The target is a pectinesterase from Streptomyces, possibly a single domain of it.

Target sequence: MSRQVLTVCPEGTEGFRTIGEALARARSGAVISVRPGIYEENLVVATRVTIVAEQARGTVEIRPRRGSVLTLKADAVMLTDLVLRGRDEELPAVDAARGQVAMDGCEVSGASWAAVLARDAGSLAMRDCRVAHG

Starting nanobody, numbered sequentially along the chain: QVQLVESGGGLVQAGGSLRLSCTASGYTVSTYINAWYRQAPGKERELVAAIPTSGSTKYADSVKGRFTISRDNTKNTVSLQMDSLKPEDTAVYYCNALEQLGIPFVMRSFWGQGTQVTVSS

The two are predicted to dock like this:
């Protein structure tokens, strides 16, 4: 069984225009391949997926004006080569509410006391990441 | 691993005072911030007050001047003194602790079970 691959392109010329739209269509184990751009979205993940910058590390930035950049509600998510900019002073940029958030090659910044948060039912695996306040 | 136990809730008349306590057990802590949150029926949980290990305490605008958060490290206790209570302060109050996981700003949170505060008019 081949893995589902969902392409996200902000210009809308191929695949989905937003990461959220791709997530809504993702089956367990899907790869969401994101083309360069700035995405003003709050992502809620409840199914096992990988979200990866299609081209180069640092070319995909996810930065909602409020709320968390990503909340994991169940299962697991792998985040690869992404820039995650949380701007909410009360919520983390990455919220491992339930399940494992794995991050490789990501840059995360948040405006609250936690940029990356694991709750009681959550866990984190981080490799080659940079985390900052601001 | 860490257990947080709240106490001190109850029923009080408007204008009265209560002092909530939260005692941490389970291990000695690299706690970065202690906080109190509250949740009224039908509303989202909201921050009430936070006391970081270093830096300034923070308060929600709705409680500034009336509530005081404090920490006693010898007793491993965080308290919330609530004065001039209003019916709008009625909620379940939750103790929260954030532990830093070796990387700055990467945290694990712990929560108490909550204690009910009811303010009657």
């Amino acid at each position: 069984m081949s893995r589902q691959v969902l392409t996200v392109c902000p210009e809308g010329t191929e695949g989905f225009r937003t990461i959220g739209e791709a997530l809504a269509r993702a089956r367990s184990g899907a790869v969401i391949s994101v083309r360069p751009g700035i995405y003003e979205e709050n992502l809620v993940v409840a199914t096992r997926v990988t979200i990866v910058a299609e081209q180069a590390r640092g070319t995909v930035e996810i930065r909602p004006r409020r709320g968390s950049v990503l909340t994991l509600k169940a299962d697991a998510v792998m985040l690869t080569d992404l820039v995650l900019r949380g701007r909410d002073e009360e919520l983390p940029a990455v919220d491992a509410a339930r399940g494992q958030v794995a991050m490789d090659g990501c840059e995360v910044s948040g405006a609250s006391w936690a940029a990356v948060l694991a709750r009681d039912a959550g866990s984190l695996a981080m490799r080659d990441c940079r985390v900052a306040h601001g | 691993q860490v257990q947080l136990v709240e106490s001190g809730g109850g029923l009080v008349q408007a204008g009265g005072s209560l002092r909530l306590s939260c005692t941490a057990s389970g291990y000695t802590v690299s706690t970065y911030i202690n906080a109190w949150y509250r949740q009224a029926p039908g509303k989202e949980r909201e921050l009430v007050a936070a006391i970081p290990t270093s830096g300034s305490t923070k308060y929600a605008d709705s409680v500034k001047g009336r509530f005081t958060i404090s920490r006693d490290n010898t007793k491993n206790t965080v308290s919330l003194q609530m004065d001039s209570l209003k019916p709008e302060d009625t909620a379940v109050y939750y103790c929260n602790a954030l532990e830093q996981l070796g990387i700055p700003f990467v945290m694990r949170s712990f929560w108490g079970q909550g204690t009910q505060v009811t303010v009657s008019s």

All structures and effects on binding described here are computed predictions, not laboratory measurements.

In round 1, the predicted binding call for Ser109Met, in the binder's CDR3, is about the same as for the starting design. Both residues form a backbone hydrogen bond with target Ala118. Methionine also rests against target Leu117, and binder Arg108 gains a hydrogen bond to the backbone of target Asp120. These additions bring no clear benefit, so the starting design remains the incumbent.

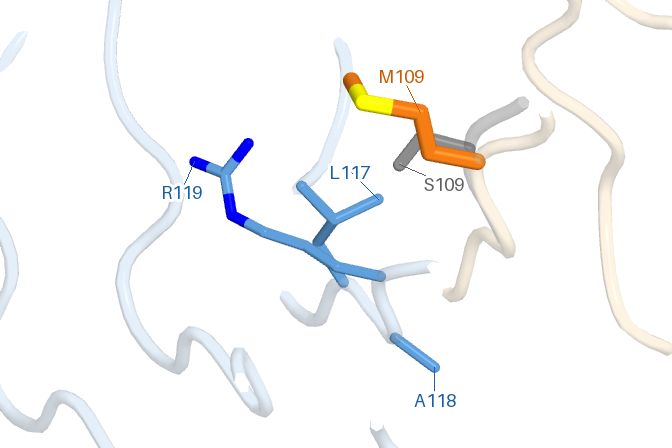
Ser109Met beside target Leu117, Ala118 and Arg119, with the old side chain gray, the new one orange and target residues blue. Each close-up shows one of several predicted models, with close polar atoms joined by dashes; the text goes by what most predictions agree on, which may be fewer bonds.

Round 2 tests Phe105Ile in CDR3, and the prediction places it far below the incumbent. Phe105 pairs its backbone with target Ala115 and Val116 and lies against Ala132 and His133. The variant cannot be placed reliably, so it offers no contacts to compare. One possibility is that isoleucine, which branches close to the backbone, fits this site poorly.

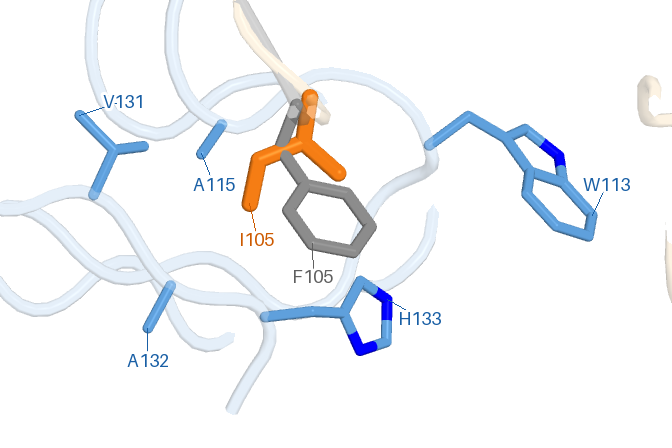
Phe105Ile with target Trp113, Ala115, Val131, Ala132 and His133.

In the Val106Leu variant of round 3, the binder's modelled hold on the target is weaker. This CDR3 valine sits in a hydrophobic patch formed by target Val116, Met126 and Val131. Leucine trades Val131 for target Leu124, and binder Arg108 loses its hydrogen bond to the backbone of target Arg119. The longer side chain may seat differently and disturb its neighbour.

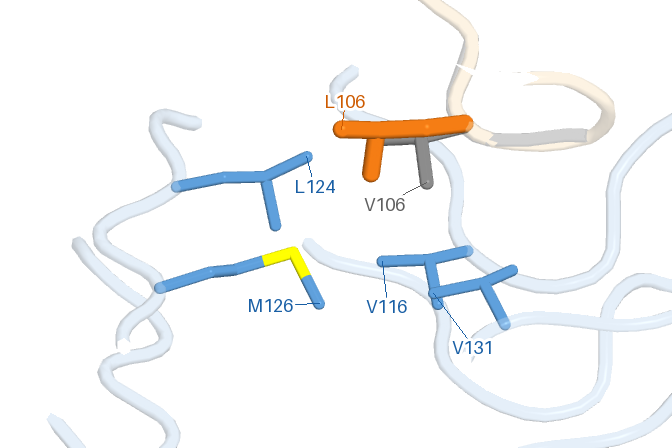
Val106Leu among target Val116, Leu124, Met126 and Val131.

Round 4 introduces Lys58Arg in CDR2, and all told the variant is predicted to bind about as well as the incumbent. Lysine lies against target Trp113, whereas arginine hydrogen bonds to the backbone of target Glu89. One contact appears to replace another of similar value, and the change is not kept.

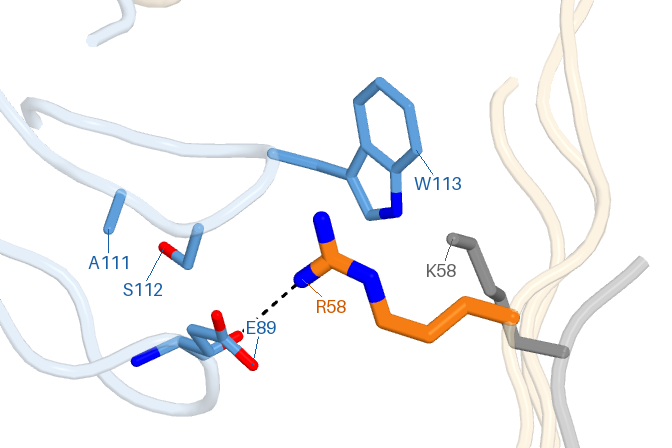
Lys58Arg with target Glu89, Ala111, Ser112 and Trp113.

For Ser109Trp in round 5, the computed call is no real difference. The backbone bond to target Ala118 persists, and the large ring adds contact with target Leu117 and Arg119. As with methionine, extra packing here does not seem to be enough, and serine stays.

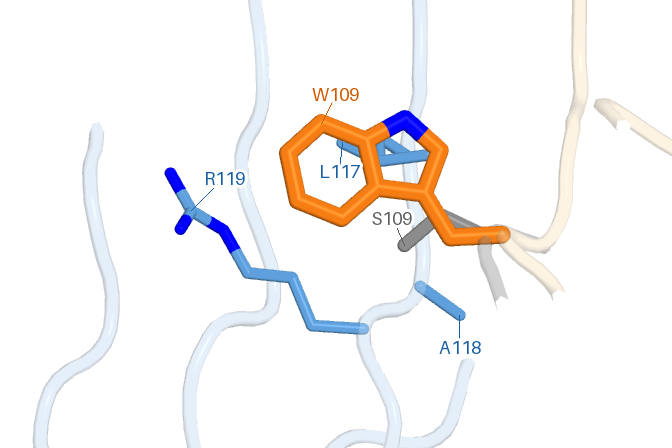
Ser109Trp beside target Leu117, Ala118 and Arg119.

With Met107Trp in round 6, predicted binding weakens sharply. Met107, in CDR3, touches target Ala114 and makes backbone hydrogen bonds with Val116 and Ala118. The variant has no dependable bound arrangement, so contacts cannot show why tryptophan fares poorly in this sequence.

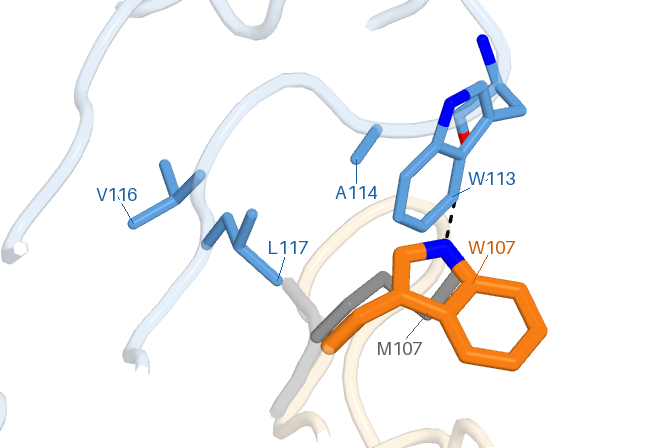
Met107Trp with target Trp113, Ala114, Val116 and Leu117.

In round 7, the predicted binding call for Ile33Leu/Ser109Trp is essentially unchanged. Binder Ile33, in CDR1, leans on target Trp113, while leucine finds no lasting partner. Trp109 again adds target Leu117 and Arg119 to its backbone bond with Ala118. Binder Arg108 gains a bond to the backbone of target Asp120, and binder Phe105 loses contact with target Ala132. Since Ser109Trp alone is also neutral, the Ile33 contact seems dispensable. Neither change is kept.

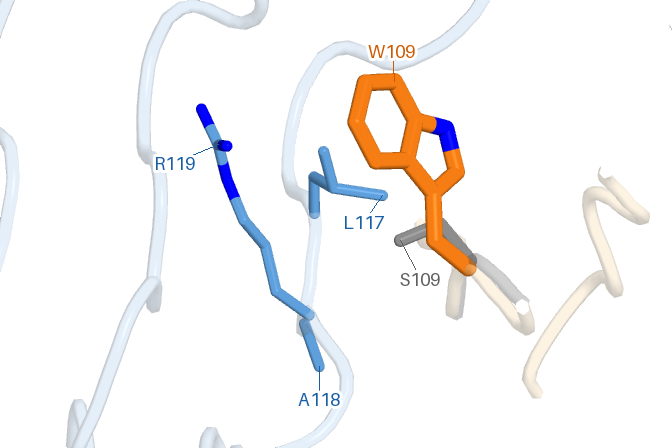
Ser109Trp, from the paired change, with target Leu117, Ala118 and Arg119.

Modelling of Ile33Gly/Phe105Met in round 8 places it below the incumbent. Glycine gives up the contact with target Trp113. Met105 keeps the backbone bonds to target Ala115 and Val116 and the contact with His133, but leaves Ala132 for Trp113, Ala114 and Ala115. Binder Ala50 and Lys58 also part from target Trp113 as binder Leu98 meets it, and binder Arg108 bonds to the backbone of target Asp120. The loss cannot be assigned to either change alone.

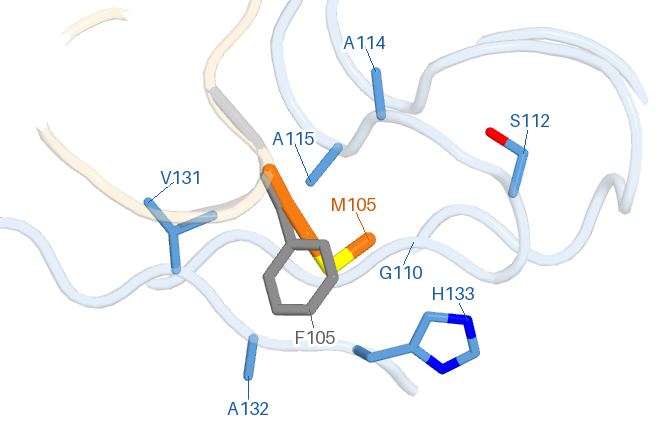
Phe105Met with target Ala114, Ala115, Val131, Ala132 and His133.

In the Leu98Met variant of round 9, the binder's expected hold on the target is about the same. Leu98, in CDR3, only grazes target Trp113 and Leu117, whereas methionine settles against Trp113. The closer contact with this ring yields no evident advantage, and the starting design is still the incumbent.

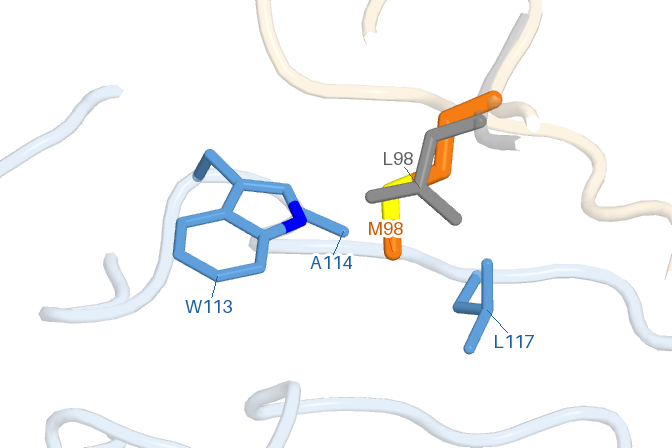
Leu98Met near target Trp113, Ala114 and Leu117.

Round 10 tests Phe105Leu/Ser109Glu, and overall the variant is predicted to bind more strongly. Leu105 preserves the backbone bonds to target Ala115 and Val116 and the packing against Ala132 and His133. Glu109 keeps the backbone bond to target Ala118, adds one to Asp120, and lies along Arg119, forming a salt bridge with it. Binder Trp111, in the framework, gains a backbone hydrogen bond to target Asp120, while binder Leu98 replaces Ile33, Ala50 and Lys58 against target Trp113.

Pairing a negative side chain with the target's positive arginine is a plausible source of the gain, although this round does not separate the two changes. Both are carried forward in the new incumbent.

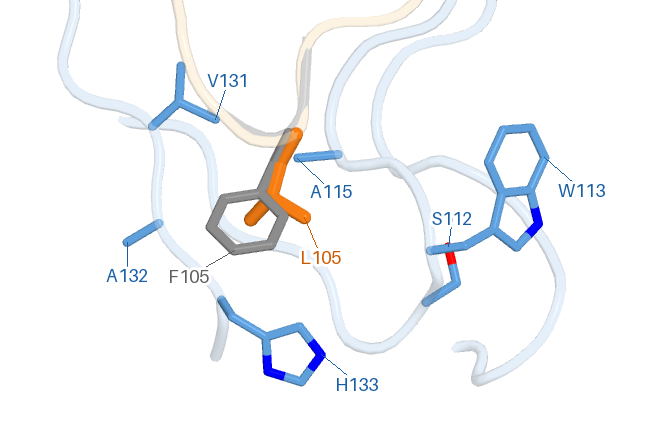
Phe105Leu with target Trp113, Ala115, Val131, Ala132 and His133.

For Tyr32Trp/Leu105Ile in round 11, the computed call is far worse. In the incumbent, Tyr32 of CDR1 merely brushes target Trp113, while Leu105 bonds with target Ala115 and Val116 and contacts Ala132 and His133. Neither new residue can be positioned with confidence. The result resembles round 2 and casts suspicion on isoleucine, though this pair alone cannot settle the matter.

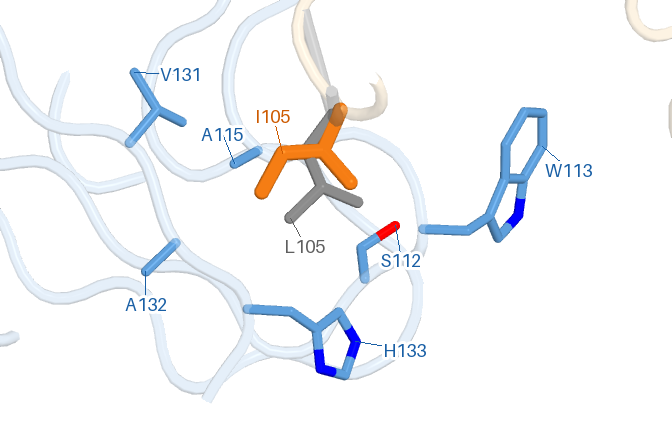
Leu105Ile with target Trp113, Ala115, Val131, Ala132 and His133.

With Tyr32Trp alone in round 12, predicted binding holds steady. Tryptophan makes no persistent contact in place of tyrosine's glancing one. Binder Ile33 returns to target Trp113 as binder Leu98 and Met107 leave it, and Glu109 loses its backbone bond to target Asp120. The change is not kept, but its neutrality points to Leu105Ile as the cause of the preceding loss. Leucine and isoleucine are the same size, so shape probably matters at position 105.

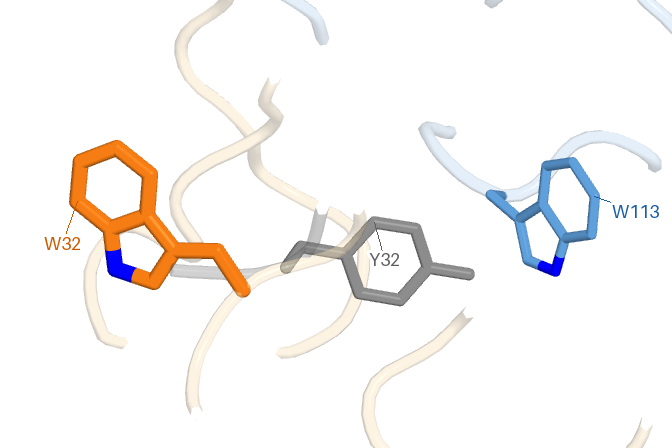
Tyr32Trp near target Trp113.

In round 13, the predicted binding call for Arg108Val/Glu109Tyr is a large loss. Arg108, in CDR3, has only light contact with target Leu117 through Asp120 and with Gly122, while valine sits against Ala118 and Asp120. Tyr109 keeps the backbone bond to target Ala118 and touches Leu117 and Arg119, but forfeits the salt bridge and the backbone bond to Asp120. Binder Trp111 also loses its bond to target Asp120. Packing appears to be a poor substitute for these polar contacts, although neither change is isolated.

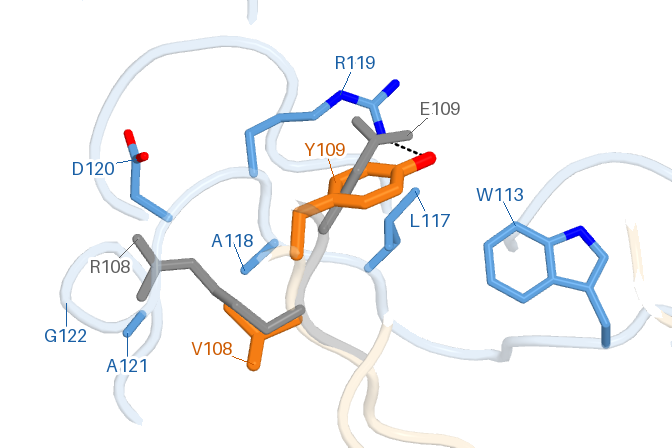
Arg108Val/Glu109Tyr with target Leu117, Ala118, Arg119, Asp120 and Gly122.

Round 14 applies Met107Trp to the current incumbent, and the prediction places the variant above it. Like methionine in this design, tryptophan contacts target Trp113 and Ala114 and pairs its backbone with Val116 and Ala118. Binder Leu105 additionally meets target Ala115. The broader ring may cover the surface around Trp113 more fully, and the change is carried forward.

The same change is strongly unfavorable in round 6, and the two backgrounds differ only by Phe105Leu/Ser109Glu. A smaller residue at 105 might leave room for the ring, or the salt bridge might steady the loop, but the contacts do not decide between these explanations.

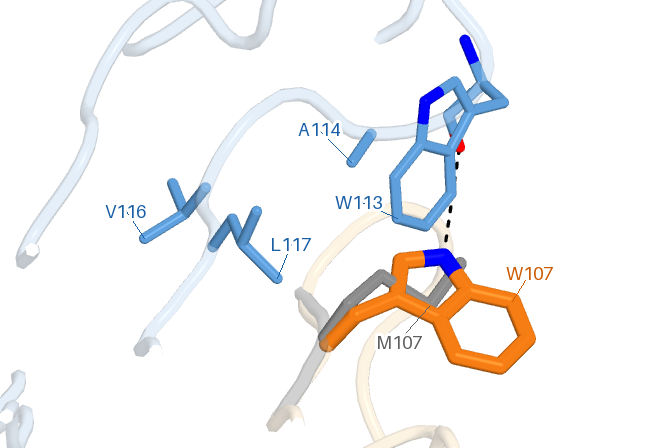
Met107Trp beside target Trp113, Ala114, Val116 and Leu117.

In the Glu109Val variant of round 15, the binder's modelled hold on the target is much weaker. Valine retains the backbone bond to target Ala118 and touches Leu117. It loses the packing and salt bridge with target Arg119, along with the backbone bond to Asp120. A small hydrophobic contact apparently cannot make up for what glutamate supplies.

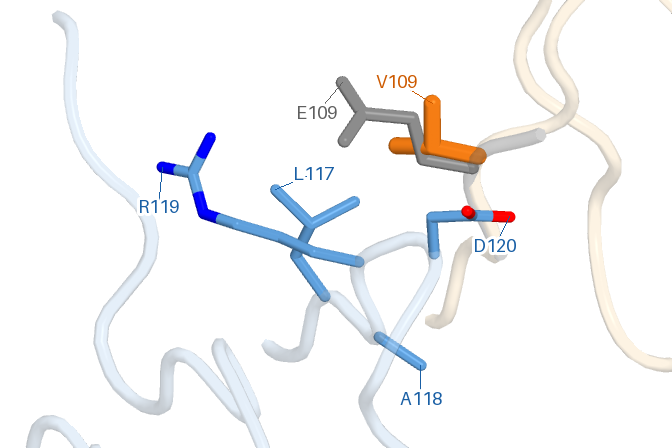
Glu109Val with target Leu117, Ala118, Arg119 and Asp120.

Round 16 tests Glu109Gln, and all told the variant is predicted to bind far more weakly. Glutamine keeps the backbone bonds to target Ala118 and Asp120, and binder Arg108 gains contact with Ala118, but the salt bridge and packing with target Arg119 disappear. Because glutamine is close to glutamate in shape but uncharged, the comparison strongly suggests that the negative charge is what counts. Glu109 stays.

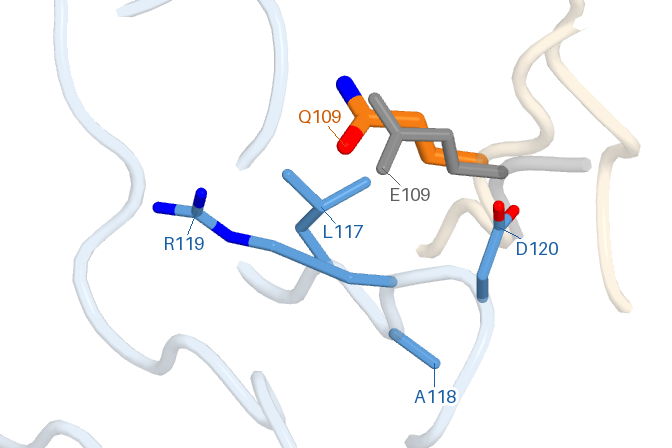
Glu109Gln with target Leu117, Ala118, Arg119 and Asp120.

For Arg108Gln in round 17, the computed call is better. Arginine's clear contact is a hydrogen bond to the backbone of target Gly122. Glutamine keeps it, adds bonds to the backbone of Ala118 and Arg119, and rests against Ala118. Elsewhere in CDR3, Ile103 gains contact with target Met126. The shorter amide, able both to donate and to accept hydrogen bonds, probably suits this target loop better, and removing a positive charge near target Arg119 may also help. The change is kept.

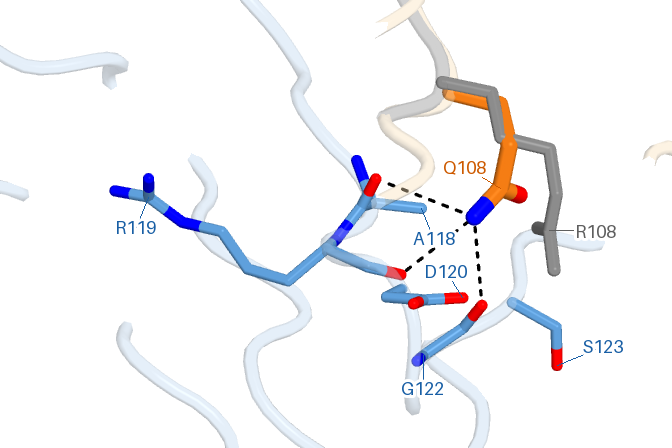
Arg108Gln with target Ala118, Arg119, Asp120, Gly122 and Ser123.

The best design overall carries Phe105Leu/Met107Trp/Arg108Gln/Ser109Glu. It is predicted to bind far better than the starting nanobody, and its interface is modelled with confidence.

Final sequence: QVQLVESGGGLVQAGGSLRLSCTASGYTVSTYINAWYRQAPGKERELVAAIPTSGSTKYADSVKGRFTISRDNTKNTVSLQMDSLKPEDTAVYYCNALEQLGIPLVWQEFWGQGTQVTVSS

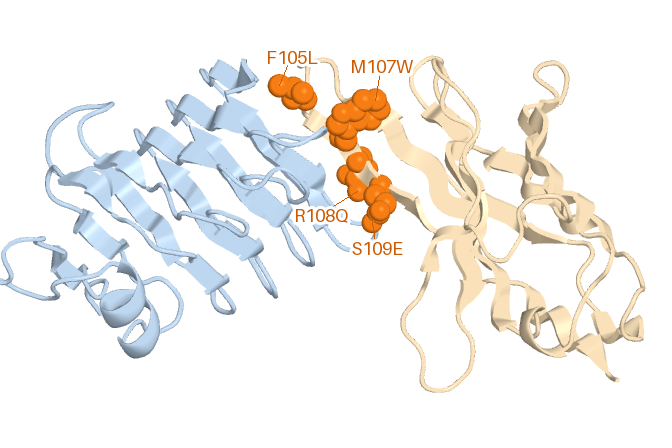
The whole final complex, with the target pale blue, the binder pale orange and the side chains that differ from the start as orange spheres.

The predictions favor a binder whose CDR3 runs alongside target Ala115 to Ala118, held by backbone hydrogen bonds from binder positions 105, 107 and 109. One end of this segment is hydrophobic. Leucine suits position 105, against target Ala115, Ala132 and His133. Valine suits position 106, on target Val116, Met126 and Val131, a patch partly shared with binder Ile103. Tryptophan at 107 covers target Trp113 and Ala114, but is favored only in the background containing Leu105 and Glu109.

At the other end, the predictions favor polar side chains: glutamine at 108 to bond with the target's backbone, and glutamate at 109 to pair with target Arg119. Binder Trp111 extends the interface to target Asp120, and binder Leu98 lies against target Trp113. The changes tried at binder positions 32, 33, 58 and 98 offer no predicted gain. The choices to avoid are isoleucine at 105, leucine at 106, and an uncharged replacement for the glutamate at 109.